# Designing a nanobody against a BrnT family toxin

The target was a bacterial BrnT family toxin.

Target sequence: MQLAWDPKKAAYNLRKHGVSFKEAATVFGDPFTVTFGDPDHSTEENRYLTIGRSENQSMLIVVHADRGEEVRIISARRATPRERRFYEEKEQT

Starting nanobody, numbered sequentially along the chain: DVQLVESGGGLVQAGGSLRLSCAASGFISRLDTLYWGRQAPGKGREWVSGIGLYNGVTAYASSVKGRFTISRDNAKNTLYLQMNNLKPEDTALYYCARRVPIALFDYTDYWGQGTQVTVSS

Structure prediction before any mutation:
């Protein structure tokens, strides 16, 4: 899996959401991530939404697009309390 | 309906090895998660190992880490669990499971019927 992003979008996302794309990228090392197709954009491009835990233990929502083995990060934000509970219920063993 | 068929269980002496297989019918999306669980007699279910098909990242329960290896054959829609250095406490009915996202922040799990692993001392 190769990760990439637009530096201008990364700067905007950090300003808007307080989440760097470098931290968002670490979500893809979380074995307990859940990825969904993005229904609002799936017909124009293959967009996906992934919930997972970053290396800093932050629960993030990462919007990304795929092209082959490359994953392009489009935006990232912290999960809401409801979204975090969804993840934590699925993390149980 | 999605069906999961486990095989490869059996009786083995402690220290031995077994390889479990899980054949999945139907389409497997890269958004799915595949995992193994087990249930020992008189105990609750225990998650054993999983592999995310989107990120390829594997995880293991601490009780099996270093002894068990999860893998997948994409061409055959088959999940494997290589179990080495088996111990009597590994005795259980082993299930494979497929977690399928069905809506934003929602999913359904599909379970196989399981394959019995018995480890004698």
């Amino acid at each position: 899996m190769q990760l990439a992003w637009d530096p201008k979008k990364a700067a905007y996302n950090l300003r808007k959401h307080g989440v760097s794309f470098k931290e968002a990228a670490t979500v893809f090392g979380d074995p307990f991530t859940v990825t969904f197709g993005d229904p609002d954009h799936s017909t124009e491009e293959n967009r996906y939404l992934t919930i997972g835990r970053s290396e800093n233990q932050s629960m993030l929502i990462v919007v990304h697009a795929d092209r082959g083995e490359e994953v392009r990060i489009i935006s990232a934000r912290r999960a809401t309390p409801r979204e975090r509970r969804f993840y934590e219920e699925k993390e149980q063993t | 309906d999605v069906q999961l068929v486990e095989s490869g269980g059996g009786l083995v002496q402690a220290g031995g090895s077994l390889r479990l297989s899980c054949a999945a019918s139907g389409f497997i999306s890269r958004l799915d998660t595949l995992y193994w669980g087990r249930q020992a007699p008189g105990k609750g279910r225990e998650w054993v190992s999983g592999i995310g098909l989107y990120n390829g990242v594997t995880a293991y329960a601490s009780s099996v880490k270093g002894r068990f290896t999860i893998s997948r054959d994409n061409a055959k829609n088959t999940l494997y669990l290589q179990m080495n250095n088996l111990k009597p406490e590994d005795t259980a009915l082993y299930y494979c499971a497929r977690r399928v996202p069905i809506a934003l922040f929602d999913y359904t799990d599909y379970w196989g019927q399981g394959t019995q692993v018995t480890v004698s001392s």

All structures and effects on binding here were computed rather than measured, so they may be mistaken.

## V57Y

The first replacement put tyrosine in place of the nanobody's V57, a CDR2 residue that rested against target P31. It was predicted to impair binding, so the starting design remained the baseline. The variant could not be placed reliably on the target. Perhaps the space beside the proline suited a compact side chain better than a ring.

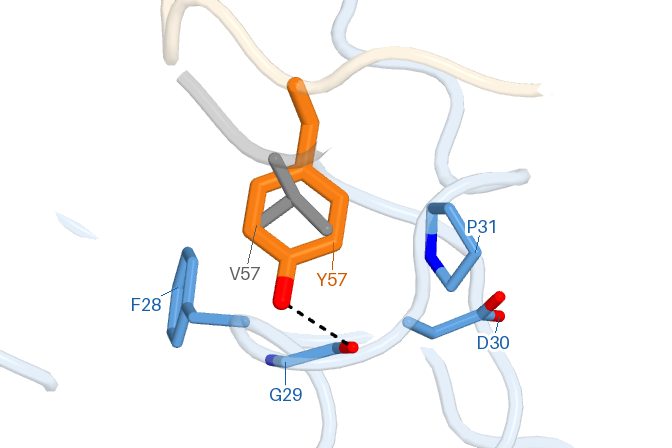
V57Y, with the old side chain in gray, the new one in orange, and target F28, G29, D30 and P31 in blue. These views use one predicted model apiece and draw its polar contacts as dashes; the discussion ignores those that don't recur across predictions.

## F105V

In CDR3, F105 lay among target F36, L49, I51, I61, E83 and F86. Changing it to valine was expected to reduce affinity. No dependable binding arrangement emerged, but valine was probably too short to fill this largely hydrophobic pocket.

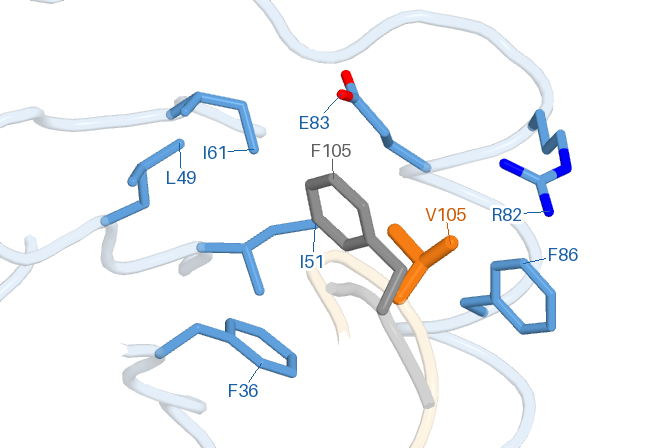
F105V among target F36, L49, I51, I61, E83 and F86.

## Y54E

Glutamate replaced Y54 of CDR2, which touched target M1, F28 and T35 and both contacted and hydrogen-bonded to H64 and D66. The prediction was impaired binding, with an uncertain position on the target. Losing the ring likely cost packing, and a negative charge near target D66 may have added repulsion.

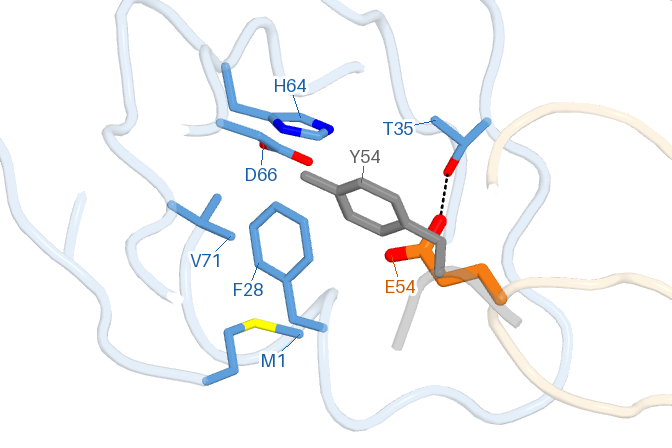
Y54E with target M1, F28, T35, H64 and D66.

## L31S

The nanobody's L31, in CDR1, leaned on target T35 and Y48. Serine here was expected to reduce affinity. The modelled complex was too uncertain to show new contacts, though a small polar group would plausibly cover less of that surface.

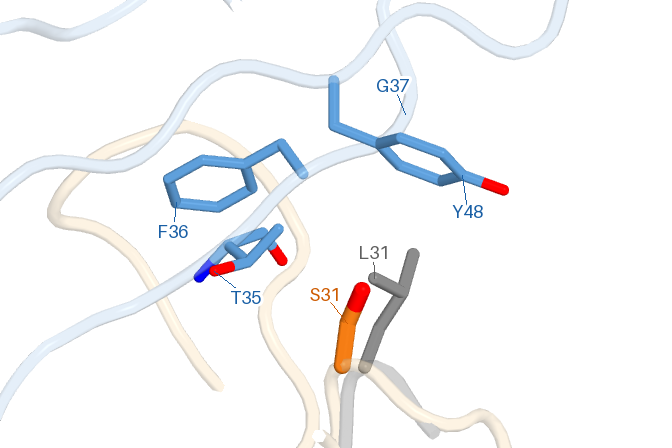
L31S, overlaid on the baseline's pose, with target T35, F36, G37 and Y48.

## Y54W

This variant gave the nanobody tryptophan where Y54 had met target M1, F28, T35, H64 and D66. It was predicted to impair binding, and its placement was unresolved. An aromatic ring alone seemed insufficient: tryptophan is bulkier and lacks the hydroxyl with which tyrosine can both donate and accept hydrogen bonds.

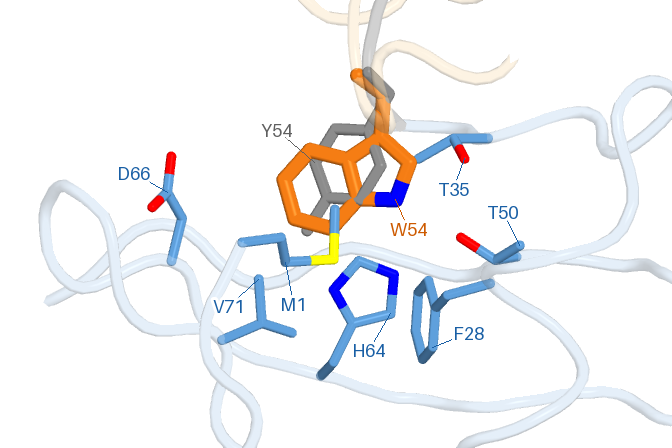
Y54W beside target M1, F28, T35, H64 and D66.

## L104F

L104 in CDR3, which sat against target F36 and L49, became phenylalanine. Reduced affinity was the expected result. No trustworthy structure showed why, but a rigid, flat ring may have fitted this hydrophobic patch less well than branched leucine.

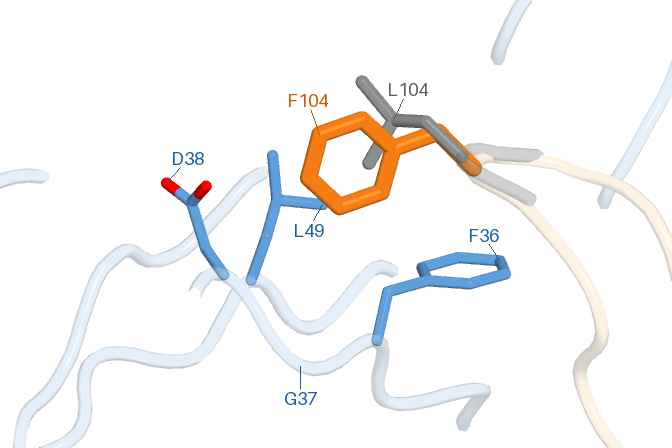
L104F near target F36, G37, D38 and L49.

## F105N

Asparagine took the place of the nanobody's F105 in the pocket lined by target F36, L49, I51, I61, E83 and F86. The replacement was predicted to impair binding and left the interface poorly defined. With both valine and asparagine disfavored, the pocket appeared to need bulk as well as nonpolar character.

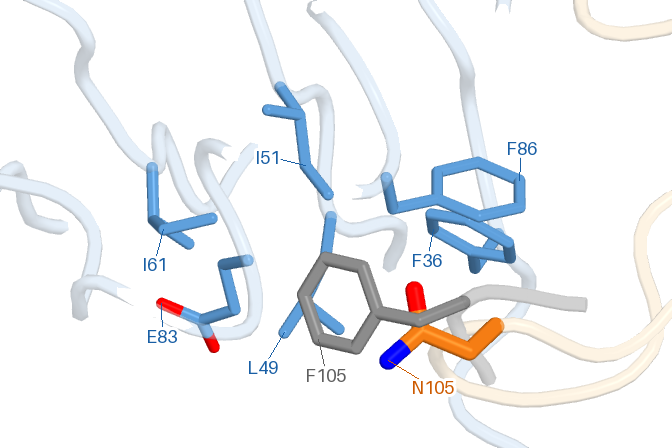
F105N with target F36, L49, I51, I61, E83 and F86.

## A103I

A103 in CDR3 only grazed target F36. Enlarging it to isoleucine was expected to reduce affinity. The variant had no clear docking position, so contacts could not explain the result. A branched side chain might have disturbed the loop just before L104 and F105.

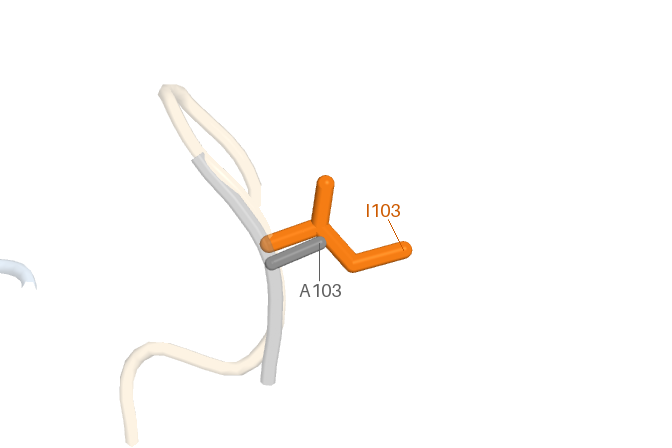
A103I, with no target residue close enough to be drawn.

## T58I

Isoleucine replaced T58, a CDR2 residue in faint contact with target P31. This was predicted to improve binding, and the variant became the baseline. I58 brushed P31 just as lightly, so the contacts did not account for the gain.

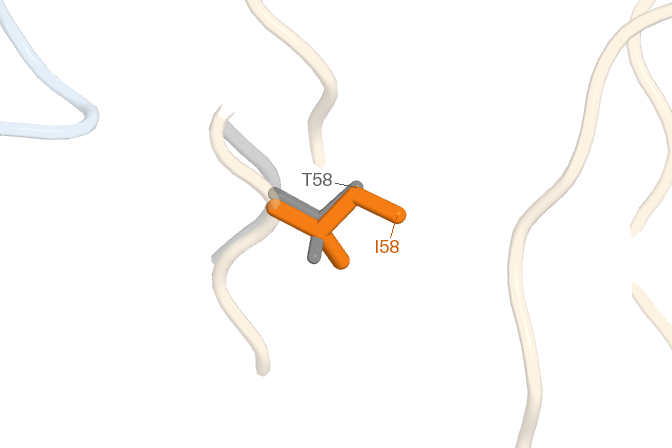
T58I, with no target residue near enough to appear.

## Y54L

On the T58I baseline, leucine replaced the nanobody's Y54, with its packing around target F28 and T35 and its hydrogen bonds to H64 and D66. The change was expected to reduce affinity sharply and was dropped. No convincing complex was obtained. Like glutamate and tryptophan, leucine probably could not reproduce tyrosine's combination of a flat ring and a well-placed hydroxyl.

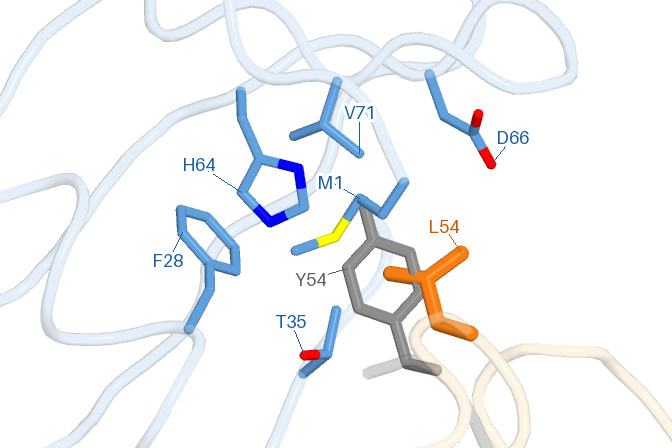
Y54L alongside target M1, F28, T35, H64 and D66.

## Y107I

Y107 in CDR3 lay against target F86 and K90. Swapping it for isoleucine was predicted to improve binding greatly, making T58I+Y107I the baseline. I107 kept both partners and also reached target F36. A compact hydrophobic side chain may have nestled more easily between the phenylalanines and the lysine's hydrocarbon stem.

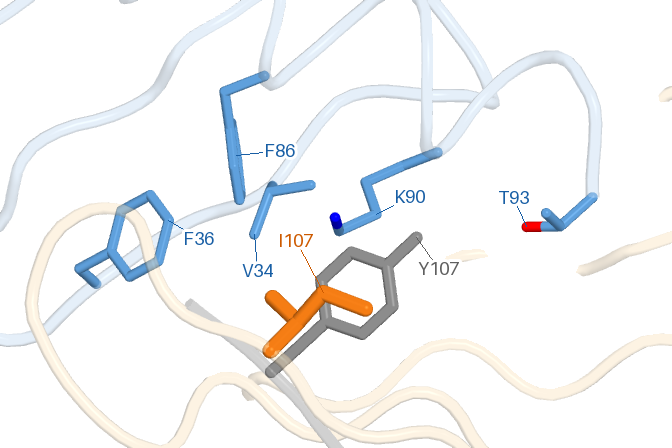
Y107I with target V34, F36, F86, K90 and T93.

## R99S

Serine replaced R99 of CDR3, which rested on target K90 and hydrogen-bonded to its backbone and to T93. Predicted binding was essentially unchanged, and the baseline kept arginine. S99 retained only a glancing contact with K90. The lost bonds, near the target chain's end, may have been worth little because water could satisfy the same groups.

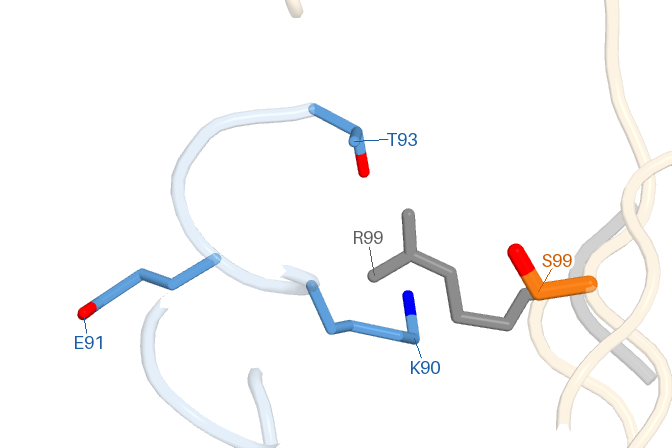
R99S near target K90, E91 and T93.

## G52N

G52 in CDR2 had no consistent contact with the target. Asparagine at this position was expected to enhance affinity substantially, and the baseline became G52N+T58I+Y107I.

N52 settled against target P31, hydrogen-bonded to the backbone of P31 and T33, and bonded to T33's side chain. Nearby, the nanobody's N55 gained contact with target F28, and its A59 with target F32. A short amide is well suited to pairing with exposed backbone, and it probably helped seat CDR2 against this target loop.

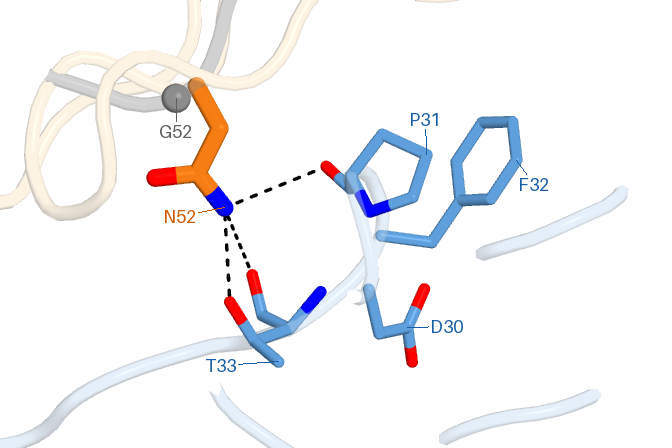
G52N beside target D30, P31, F32 and T33.

## N52F

The nanobody's N52, hydrogen-bonded to target P31 and T33, was then changed to phenylalanine. This was predicted to impair binding severely, so asparagine stayed.

F52 pressed against target T33 and T35 without those hydrogen bonds. Nanobody Y54 traded target T35 for V71, while N55 left target F28 and the D30 backbone for M1. Nanobody I107 regained a contact with target F36 that had lapsed in the baseline. The ring seemed to displace its CDR2 neighbors, and the new packing apparently did not compensate.

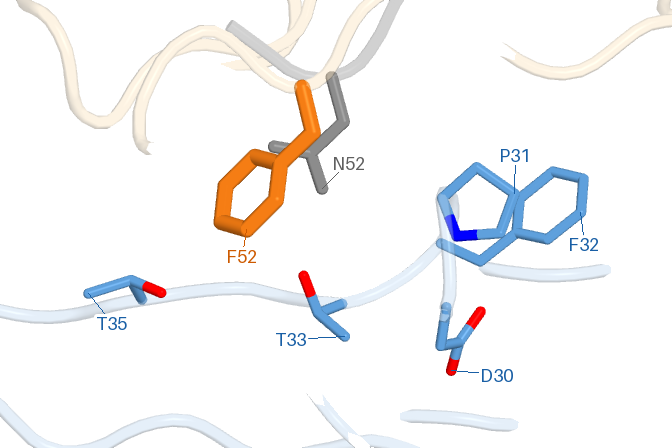
N52F with target D30, P31, F32, T33 and T35.

## D106W

Tryptophan replaced D106, a CDR3 residue that skimmed target F36 and F86. Affinity was expected to stay about level, and the replacement was not carried forward. W106 touched the same pair just as slightly, suggesting that this side chain pointed mostly away from the target.

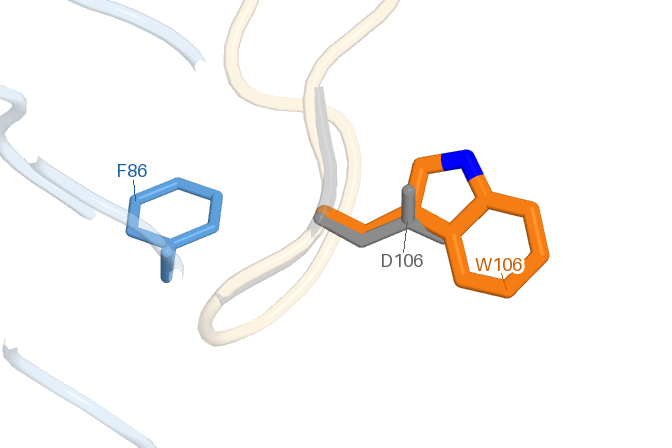
D106W with target F86.

## N55K

N55 in CDR2 lay against target F28 and hydrogen-bonded to T33 and the backbone of F28 and D30. Lysine in its place was predicted to impair binding greatly, and the baseline held. K55 contacted only target M1, while nanobody Y54 lost M1 and A59 lost target F32. Lysine was likely too long for the site, and its charged amine could not accept hydrogen bonds as an amide does.

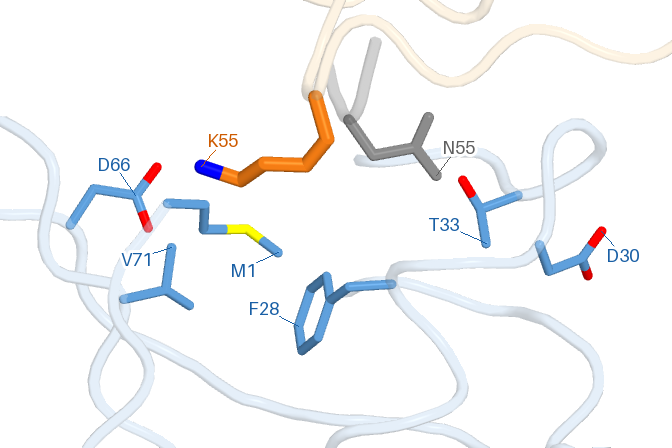
N55K near target M1, F28, D30 and T33.

## G52N+T58I+Y107I and what the target wanted

The best design combined G52N+T58I+Y107I. It was predicted to improve binding greatly over the start, and its interface was modelled with confidence.

Final nanobody: DVQLVESGGGLVQAGGSLRLSCAASGFISRLDTLYWGRQAPGKGREWVSGINLYNGVIAYASSVKGRFTISRDNAKNTLYLQMNNLKPEDTALYYCARRVPIALFDITDYWGQGTQVTVSS

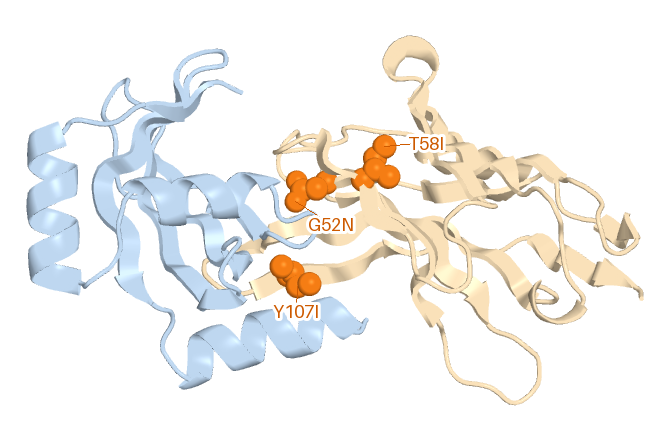
The whole final complex, with the target in pale blue, the nanobody in pale orange and the side chains of G52N+T58I+Y107I as orange spheres.

The predictions favored a binder with hydrophobic side chains of the right shape in CDR3. That meant a large ring at F105 for the pocket around target F36, L49, I51, I61 and F86, flanked by aliphatic L104 and I107. In the final model I107 touched only target F86 and K90, so its advantage may have owed more to overall fit than to reaching F36.

In CDR2, the predictions favored precise hydrogen bonding: short amides at N52 and N55 for the target's F28 to T33 stretch, and tyrosine at 54 for target H64 and D66. They also preferred leucine to serine at binder position 31 and, for unclear reasons, isoleucine to threonine at 58. Binder positions 99 and 106 each tolerated the one replacement tried.

The changes to avoid in the binder, by these predictions, were shrinking F105 or L31, replacing Y54, putting long or bulky side chains at 52 or 55, and enlarging V57, A103 or L104.